User: What surface does this nanobody cover on its target, an HTH cro/C1-type domain-containing protein from Enterobacteriaceae?

Target: MTGYELRLWRKGMNWSSDRAAEELGVSLRTWKVYEKSEKVTRVVELATITLSLAAALPYFEHRKTSKERIVNRIQTLTGSAGLRGRQ

Starting binder: QVQLQESGGGLVQPGGSLRLSCAASGSNIALFSMGWYRQAPGKQREQVATIDIFDGTRYADSVKGRFTISRDNAKNTVYLQMNSLKPEDTAVYYCNANADTDDDDDPDSWGQGTQVTVSS

Structure prediction before any mutation:
Amino acid sequence: MTGYELRLWRKGMNWSSDRAAEELGVSLRTWKVYEKSEKVTRVVELATITLSLAAALPYFEHRKTSKERIVNRIQTLTGSAGLRGRQ
Amino acid sequence: QVQLQESGGGLVQPGGSLRLSCAASGSNIALFSMGWYRQAPGKQREQVATIDIFDGTRYADSVKGRFTISRDNAKNTVYLQMNSLKPEDTAVYYCNANADTDDDDDPDSWGQGTQVTVSS
């Protein structure tokens, strides 16, 4: 994951840089360094997946999202970072 | 940036259908909001359809019920199914990963797009 992709992810979350820094527990300065990096650390990449899943919960509830669609979403996000539940 | 390639455009009669594809390489589109945009000659570029990271979709009023955006994350590809095409749908169609940003942030570049022509 590049810093540019991290910026696109943050914008897709509809978050300011301040909000994204707060959610990761880092300073705003540190967050801005991440977005300008050629490649972010594995920890930052995994944080985007966790935060994406947490943000998805209200949508799953309001839309009455099927079990199959929820499972597919989790598999897509975790698979994108090379995670398979345990791999 | 994110490398995207549009395809599937062409010449079609009114009432016809086309399916546009947006293939991404080097980047995982499952993490981004994705959108289709179009620009007709002499007009401003307009948002046609978006799909967010939660698979929620939105459409311009002019295409609701006729166009469907979808995402296939296994193929790293976004689609725009266009049905019941009208001459006013004639435009160059673009996809982009930055579907809902402020104007001052980007997109910093657009691809070549794919031409859709609906002739009466």

Advisor: A mostly helical one. The binder's CDR1 lies against the target's Glu5, Leu8 and Trp9, and its CDR2 against Met13, Ala55, Ala56 and Tyr59. Numbering is sequential along each chain. Every structure and binding outcome here is computed, not measured.

User: What happens to the binder with glycine in place of Ser33, leucine in place of Gly56 and aspartate in place of Asn98?

Advisor: This mutant is predicted to weaken binding. The original residues, one per CDR, only graze the target's Gly12, Arg63, Leu8 and Lys11. No reliable pose emerges, so the cause is unclear.

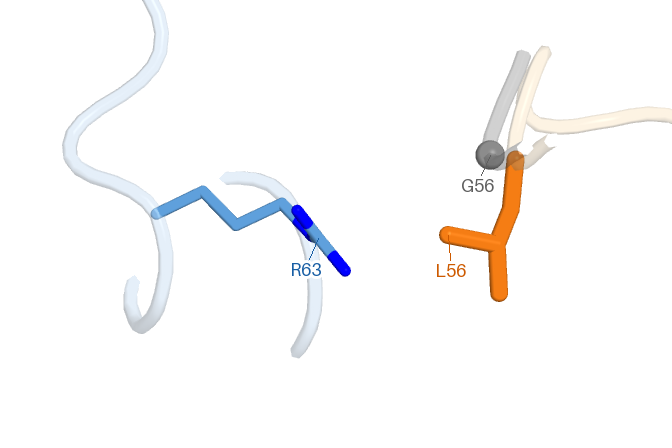
Leucine in place of Gly56 near Arg63, with old side chains gray, new ones orange and target residues blue. Each close-up shows one of several predicted models, with close polar atoms joined by dashes; the discussion ignores those that don't recur across predictions.

User: Arginine in place of Gly26, and tyrosine in place of Phe54?

Advisor: Predicted binding is essentially unchanged, so the starting design remains the incumbent, the best so far. Tyrosine keeps phenylalanine's packing against the target's Ala55, Ala56 and Tyr59 and its backbone hydrogen bond to Arg63. Arg26 finds no lasting partner.

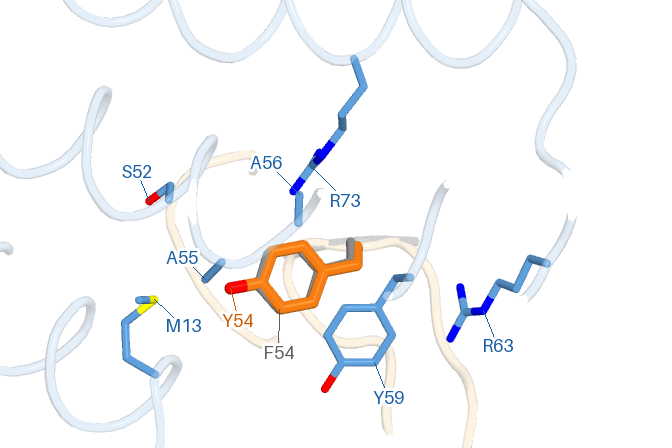
Tyrosine in place of Phe54, beside Ala55, Ala56 and Tyr59.

User: Arginine in place of Phe54, and tyrosine in place of Asp105?

Advisor: Predicted binding holds level, and neither is kept. Arg54 still lies against the target's Ala55 and Tyr59, perhaps because its long chain partly substitutes for a ring. Tyr105 makes no stable contact.

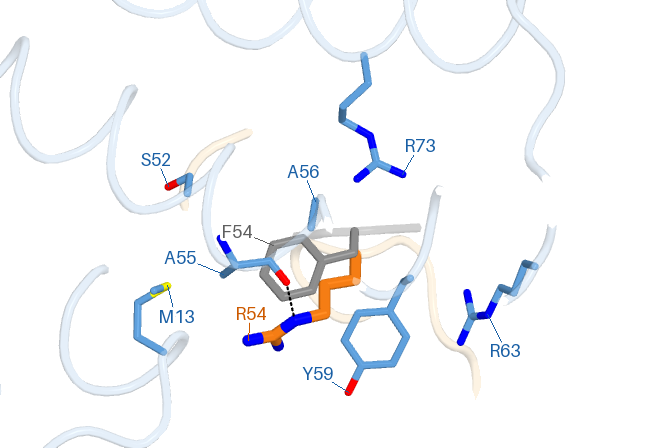
Arginine in place of Phe54, near Ala55 and Tyr59.

User: Leucine in place of Asp103, and glutamine in place of Asp108?

Advisor: The pair is predicted to improve binding and enters the incumbent. Neither CDR3 aspartate holds the target, and afterwards only Leu103 brushes its Arg7. Contacts explain little, though removing charge from this very acidic loop may help.

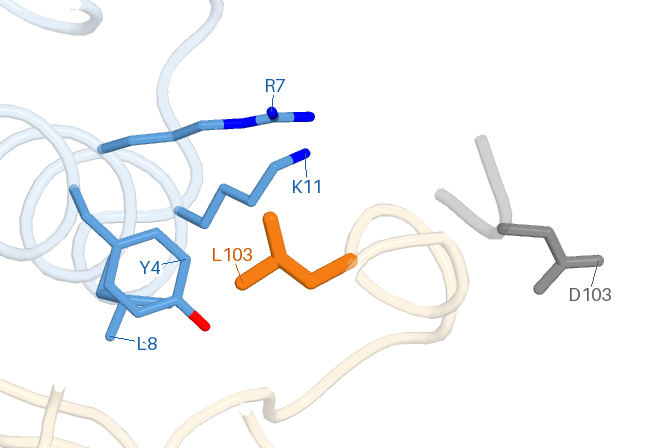
Leucine in place of Asp103, with Arg7 and Lys11.

User: Methionine in place of Leu31, leucine in place of Phe32 and glycine in place of Asp102?

Advisor: These are predicted to impair binding severely. In the incumbent, Leu31 sits against the target's Trp9, Ile49 and Leu77, Phe32 against Glu5, Leu8 and Trp9, and Asp102 pairs with Lys11. The mutant has no dependable pose, and any of the three could be responsible.

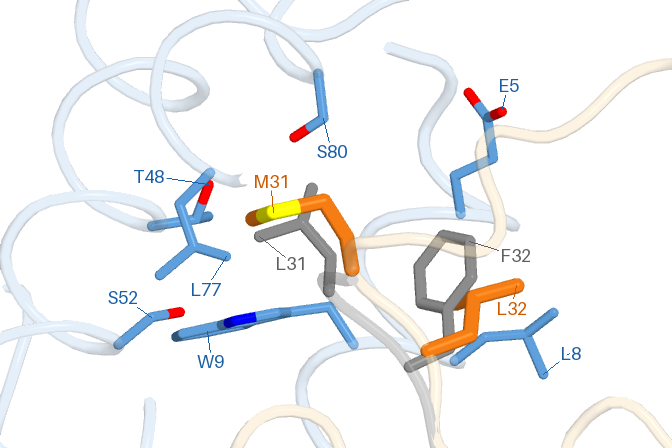
Methionine in place of Leu31 and leucine in place of Phe32, near Leu8, Trp9 and Leu77.

User: Leucine in place of both Phe32 and Ser109?

Advisor: Binding is predicted to weaken sharply, with the pose again uncertain. Ser109 only skims the target's Tyr4, so losing Phe32's broad ring is the likelier cause.

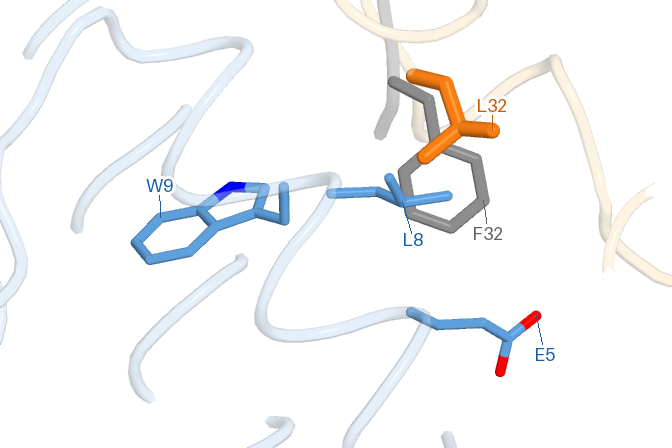
Leucine in place of Phe32, beside Glu5, Leu8 and Trp9.

User: Lysine in place of Ser27, isoleucine in place of Phe32 and glutamate in place of Ile53?

Advisor: This combination is predicted to impair binding heavily, and no trustworthy pose forms. Besides Phe32, it removes Ser27, which hydrogen-bonds to the target's Glu5, and puts a charge where Ile53 meets the nonpolar Met13.

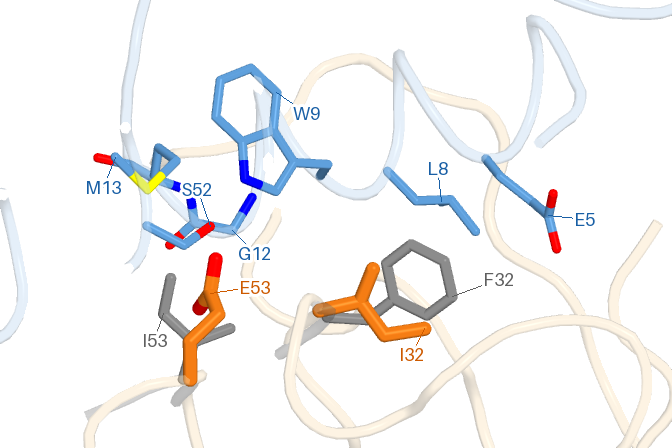
Glutamate in place of Ile53 and isoleucine in place of Phe32, near Trp9 and Met13.

User: Lysine in place of Leu31, and valine in place of Phe54?

Advisor: They are predicted to weaken binding. Lys31 merely grazes the target's Trp9 and Leu77, a greasy patch that probably disfavors charge. The smaller Val54 reaches Ala56, Tyr59 and Arg73 but loses Ala55 and the bond to Arg63.

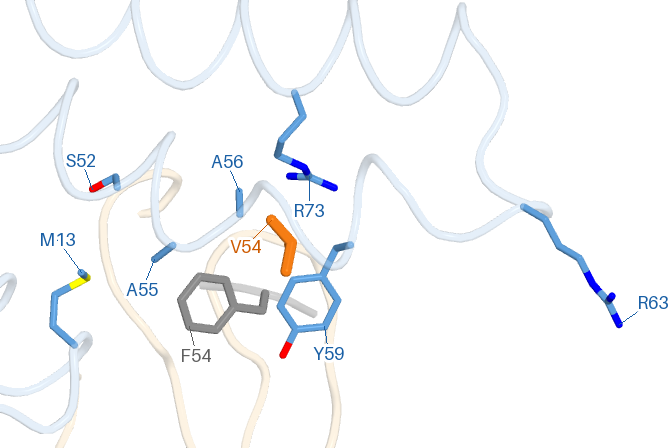
Valine in place of Phe54, near Ala56, Tyr59 and Arg73.

User: Asparagine in place of Asp100, and proline in place of Asp104?

Advisor: Binding is predicted to strengthen, and both carry forward. Asp100 hardly reaches the target's Lys11, whereas Asn100 rests against it and hydrogen-bonds to its backbone, plausibly because an amide can donate where a carboxylate cannot. Pro104 has no steady partner but may stiffen CDR3.

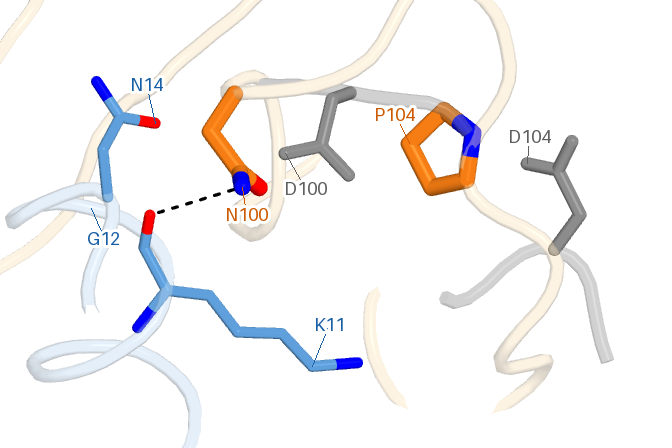
Asparagine in place of Asp100 and proline in place of Asp104, with Lys11 and Gly12.

User: Aspartate in place of Phe54, and tyrosine in place of Asp55?

Advisor: The mutant is predicted to impair binding greatly. The pose changes: Asp54 takes over Asp55's salt bridge to the target's Arg73, while Tyr55 meets Gly12, Met13 and Ala55. These contacts apparently cannot replace Phe54's packing against Ala56 and Tyr59.

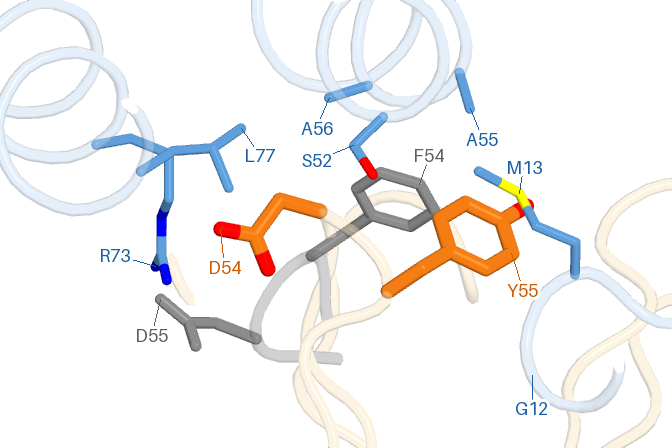
Aspartate in place of Phe54 and tyrosine in place of Asp55, near Met13, Ala55 and Arg73.

User: Isoleucine in place of Gly26, and arginine in place of Ser27?

Advisor: Together they are predicted to weaken binding. Ile26, like glycine, only brushes the target's Glu5. Arg27 bonds to Glu5 through its backbone and adds links to Glu45 and Ser80, while the binder's Asn100 stops packing against Lys11. The contacts offer no clear explanation.

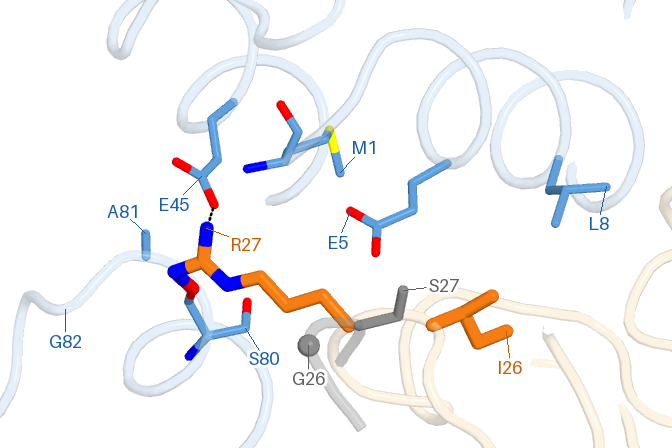
Arginine in place of Ser27 and isoleucine in place of Gly26, near Glu5, Glu45 and Ser80.

User: Phenylalanine in place of Asn28, isoleucine in place of Phe54 and threonine in place of Asp106?

Advisor: These are predicted to weaken binding drastically. Phe28 touches more of the target, but Ile54 loses Ala55 and Arg63, and Thr106 drops aspartate's hydrogen bond to Tyr4. The binder's Ser27 and Asn100 lose their hydrogen bonds too, suggesting widespread disruption.

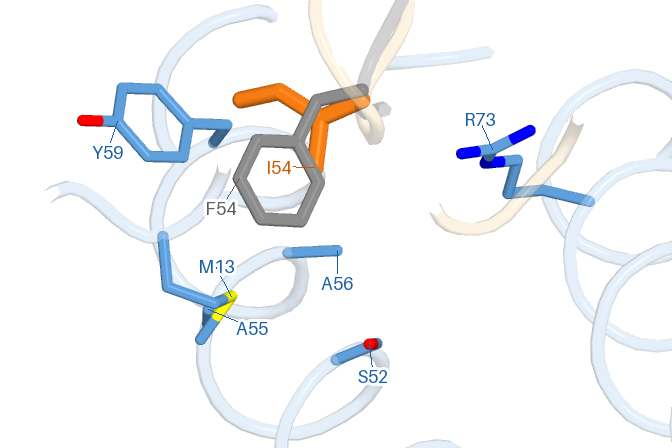
Isoleucine in place of Phe54, beside Ala56 and Tyr59.

User: Phenylalanine in place of Leu31, and aspartate in place of Asn98?

Advisor: This mutant is predicted to improve binding and becomes the incumbent. Leu31 here contacts the target's Trp9, while the larger ring also reaches Met1, Ile49 and Leu77. Asp98 keeps asparagine's contact with Leu8 and adds a salt bridge to Lys11. It also appears in an earlier losing mutant, so its value may depend on context.

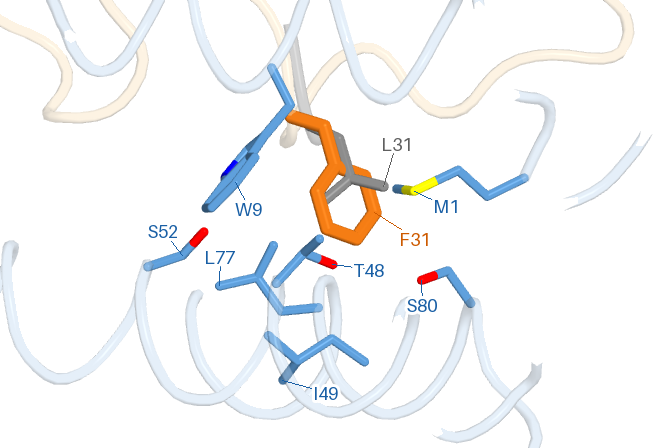
Phenylalanine in place of Leu31, among Met1, Trp9, Ile49 and Leu77.

User: Serine in place of Phe32, and methionine in place of Ser109?

Advisor: Both together are predicted to impair binding severely. Little Ser32 gives up the target's Glu5 and scarcely reaches Leu8, probably leaving a gap. Met109 leans on Tyr4 but loses serine's backbone hydrogen bond to it.

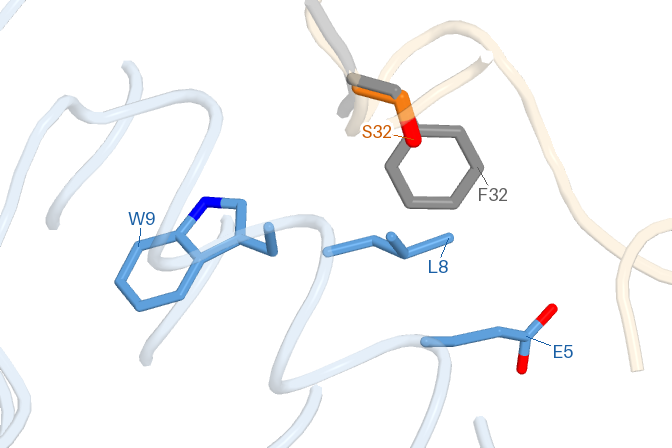
Serine in place of Phe32, near Glu5, Leu8 and Trp9.

User: Leucine in place of Ile53, glutamate in place of Asp55 and valine in place of Gly56?

Advisor: The trio is predicted to strengthen binding and joins the incumbent. Val56 gains packing against the target's Tyr59, which glycine lacks. Leu53 keeps Gly12 but loses Met13, and Glu55 keeps the salt bridge to Arg69 but not Arg73. Valine is a plausible source of the gain, though it is never tried alone.

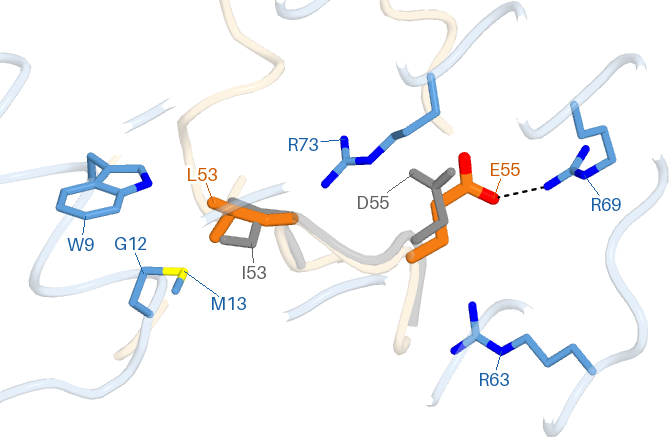
Leucine in place of Ile53 and glutamate in place of Asp55, near Gly12, Arg69 and Arg73.

User: Serine in place of Ala97, tyrosine in place of Asp98 and proline in place of Asp106?

Advisor: They are predicted to impair binding. Ser97 settles against the target's Leu8, but Tyr98 loses the salt bridge to Lys11. Pro106 touches Arg7 without aspartate's salt bridge there or its hydrogen bond to Tyr4. Those lost polar links probably outweigh the packing.

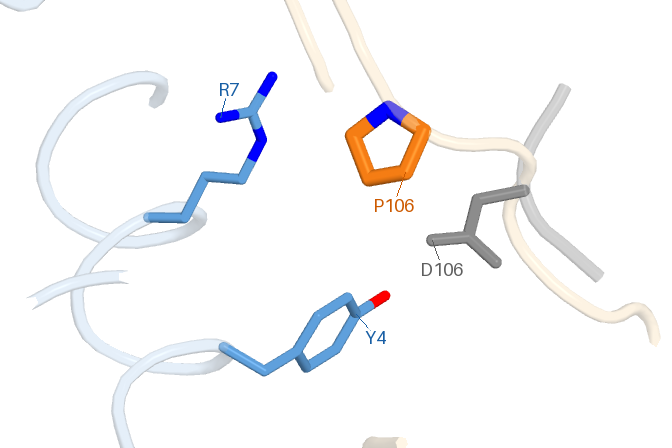
Proline in place of Asp106, beside Tyr4 and Arg7.

User: Which design is best overall?

Advisor: The incumbent carrying Phe31, Leu53, Glu55, Val56, Asp98, Asn100, Leu103, Pro104 and Gln108. It is predicted to bind far better than the start, with a confidently modelled interface.

Final binder: QVQLQESGGGLVQPGGSLRLSCAASGSNIAFFSMGWYRQAPGKQREQVATIDLFEVTRYADSVKGRFTISRDNAKNTVYLQMNSLKPEDTAVYYCNADANTDLPDDPQSWGQGTQVTVSS

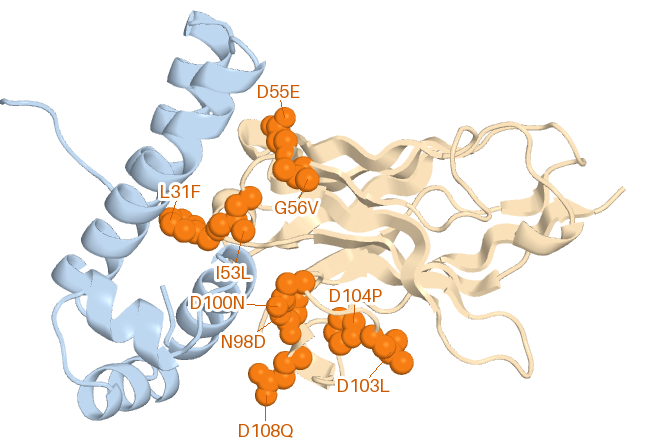
The final complex, target pale blue and binder pale orange, with side chains that differ from the start as orange spheres.

User: What does this target want from a binder?

Advisor: The predictions favor three aromatic anchors: Phe31 against the target's Trp9, Ile49 and Leu77, Phe32 against Glu5 and Leu8, and Phe54 against Ala55, Ala56 and Tyr59. Position 54 also tolerates tyrosine or arginine, and a small hydrophobe suits position 56.

Around these, they favor acids that meet a positive partner: Glu55 with the target's Arg69, Asp98 with Lys11 and Asp106 with Arg7. Ser27 and Asn100 add hydrogen bonds to Glu5 and Lys11, and unpaired CDR3 aspartates appear better replaced by neutral residues.

They disfavor replacing Phe32 with anything smaller, putting lysine at 31, using valine, isoleucine or aspartate at 54, and removing Asp106. Since mutations always come in groups, each single-position preference is an inference.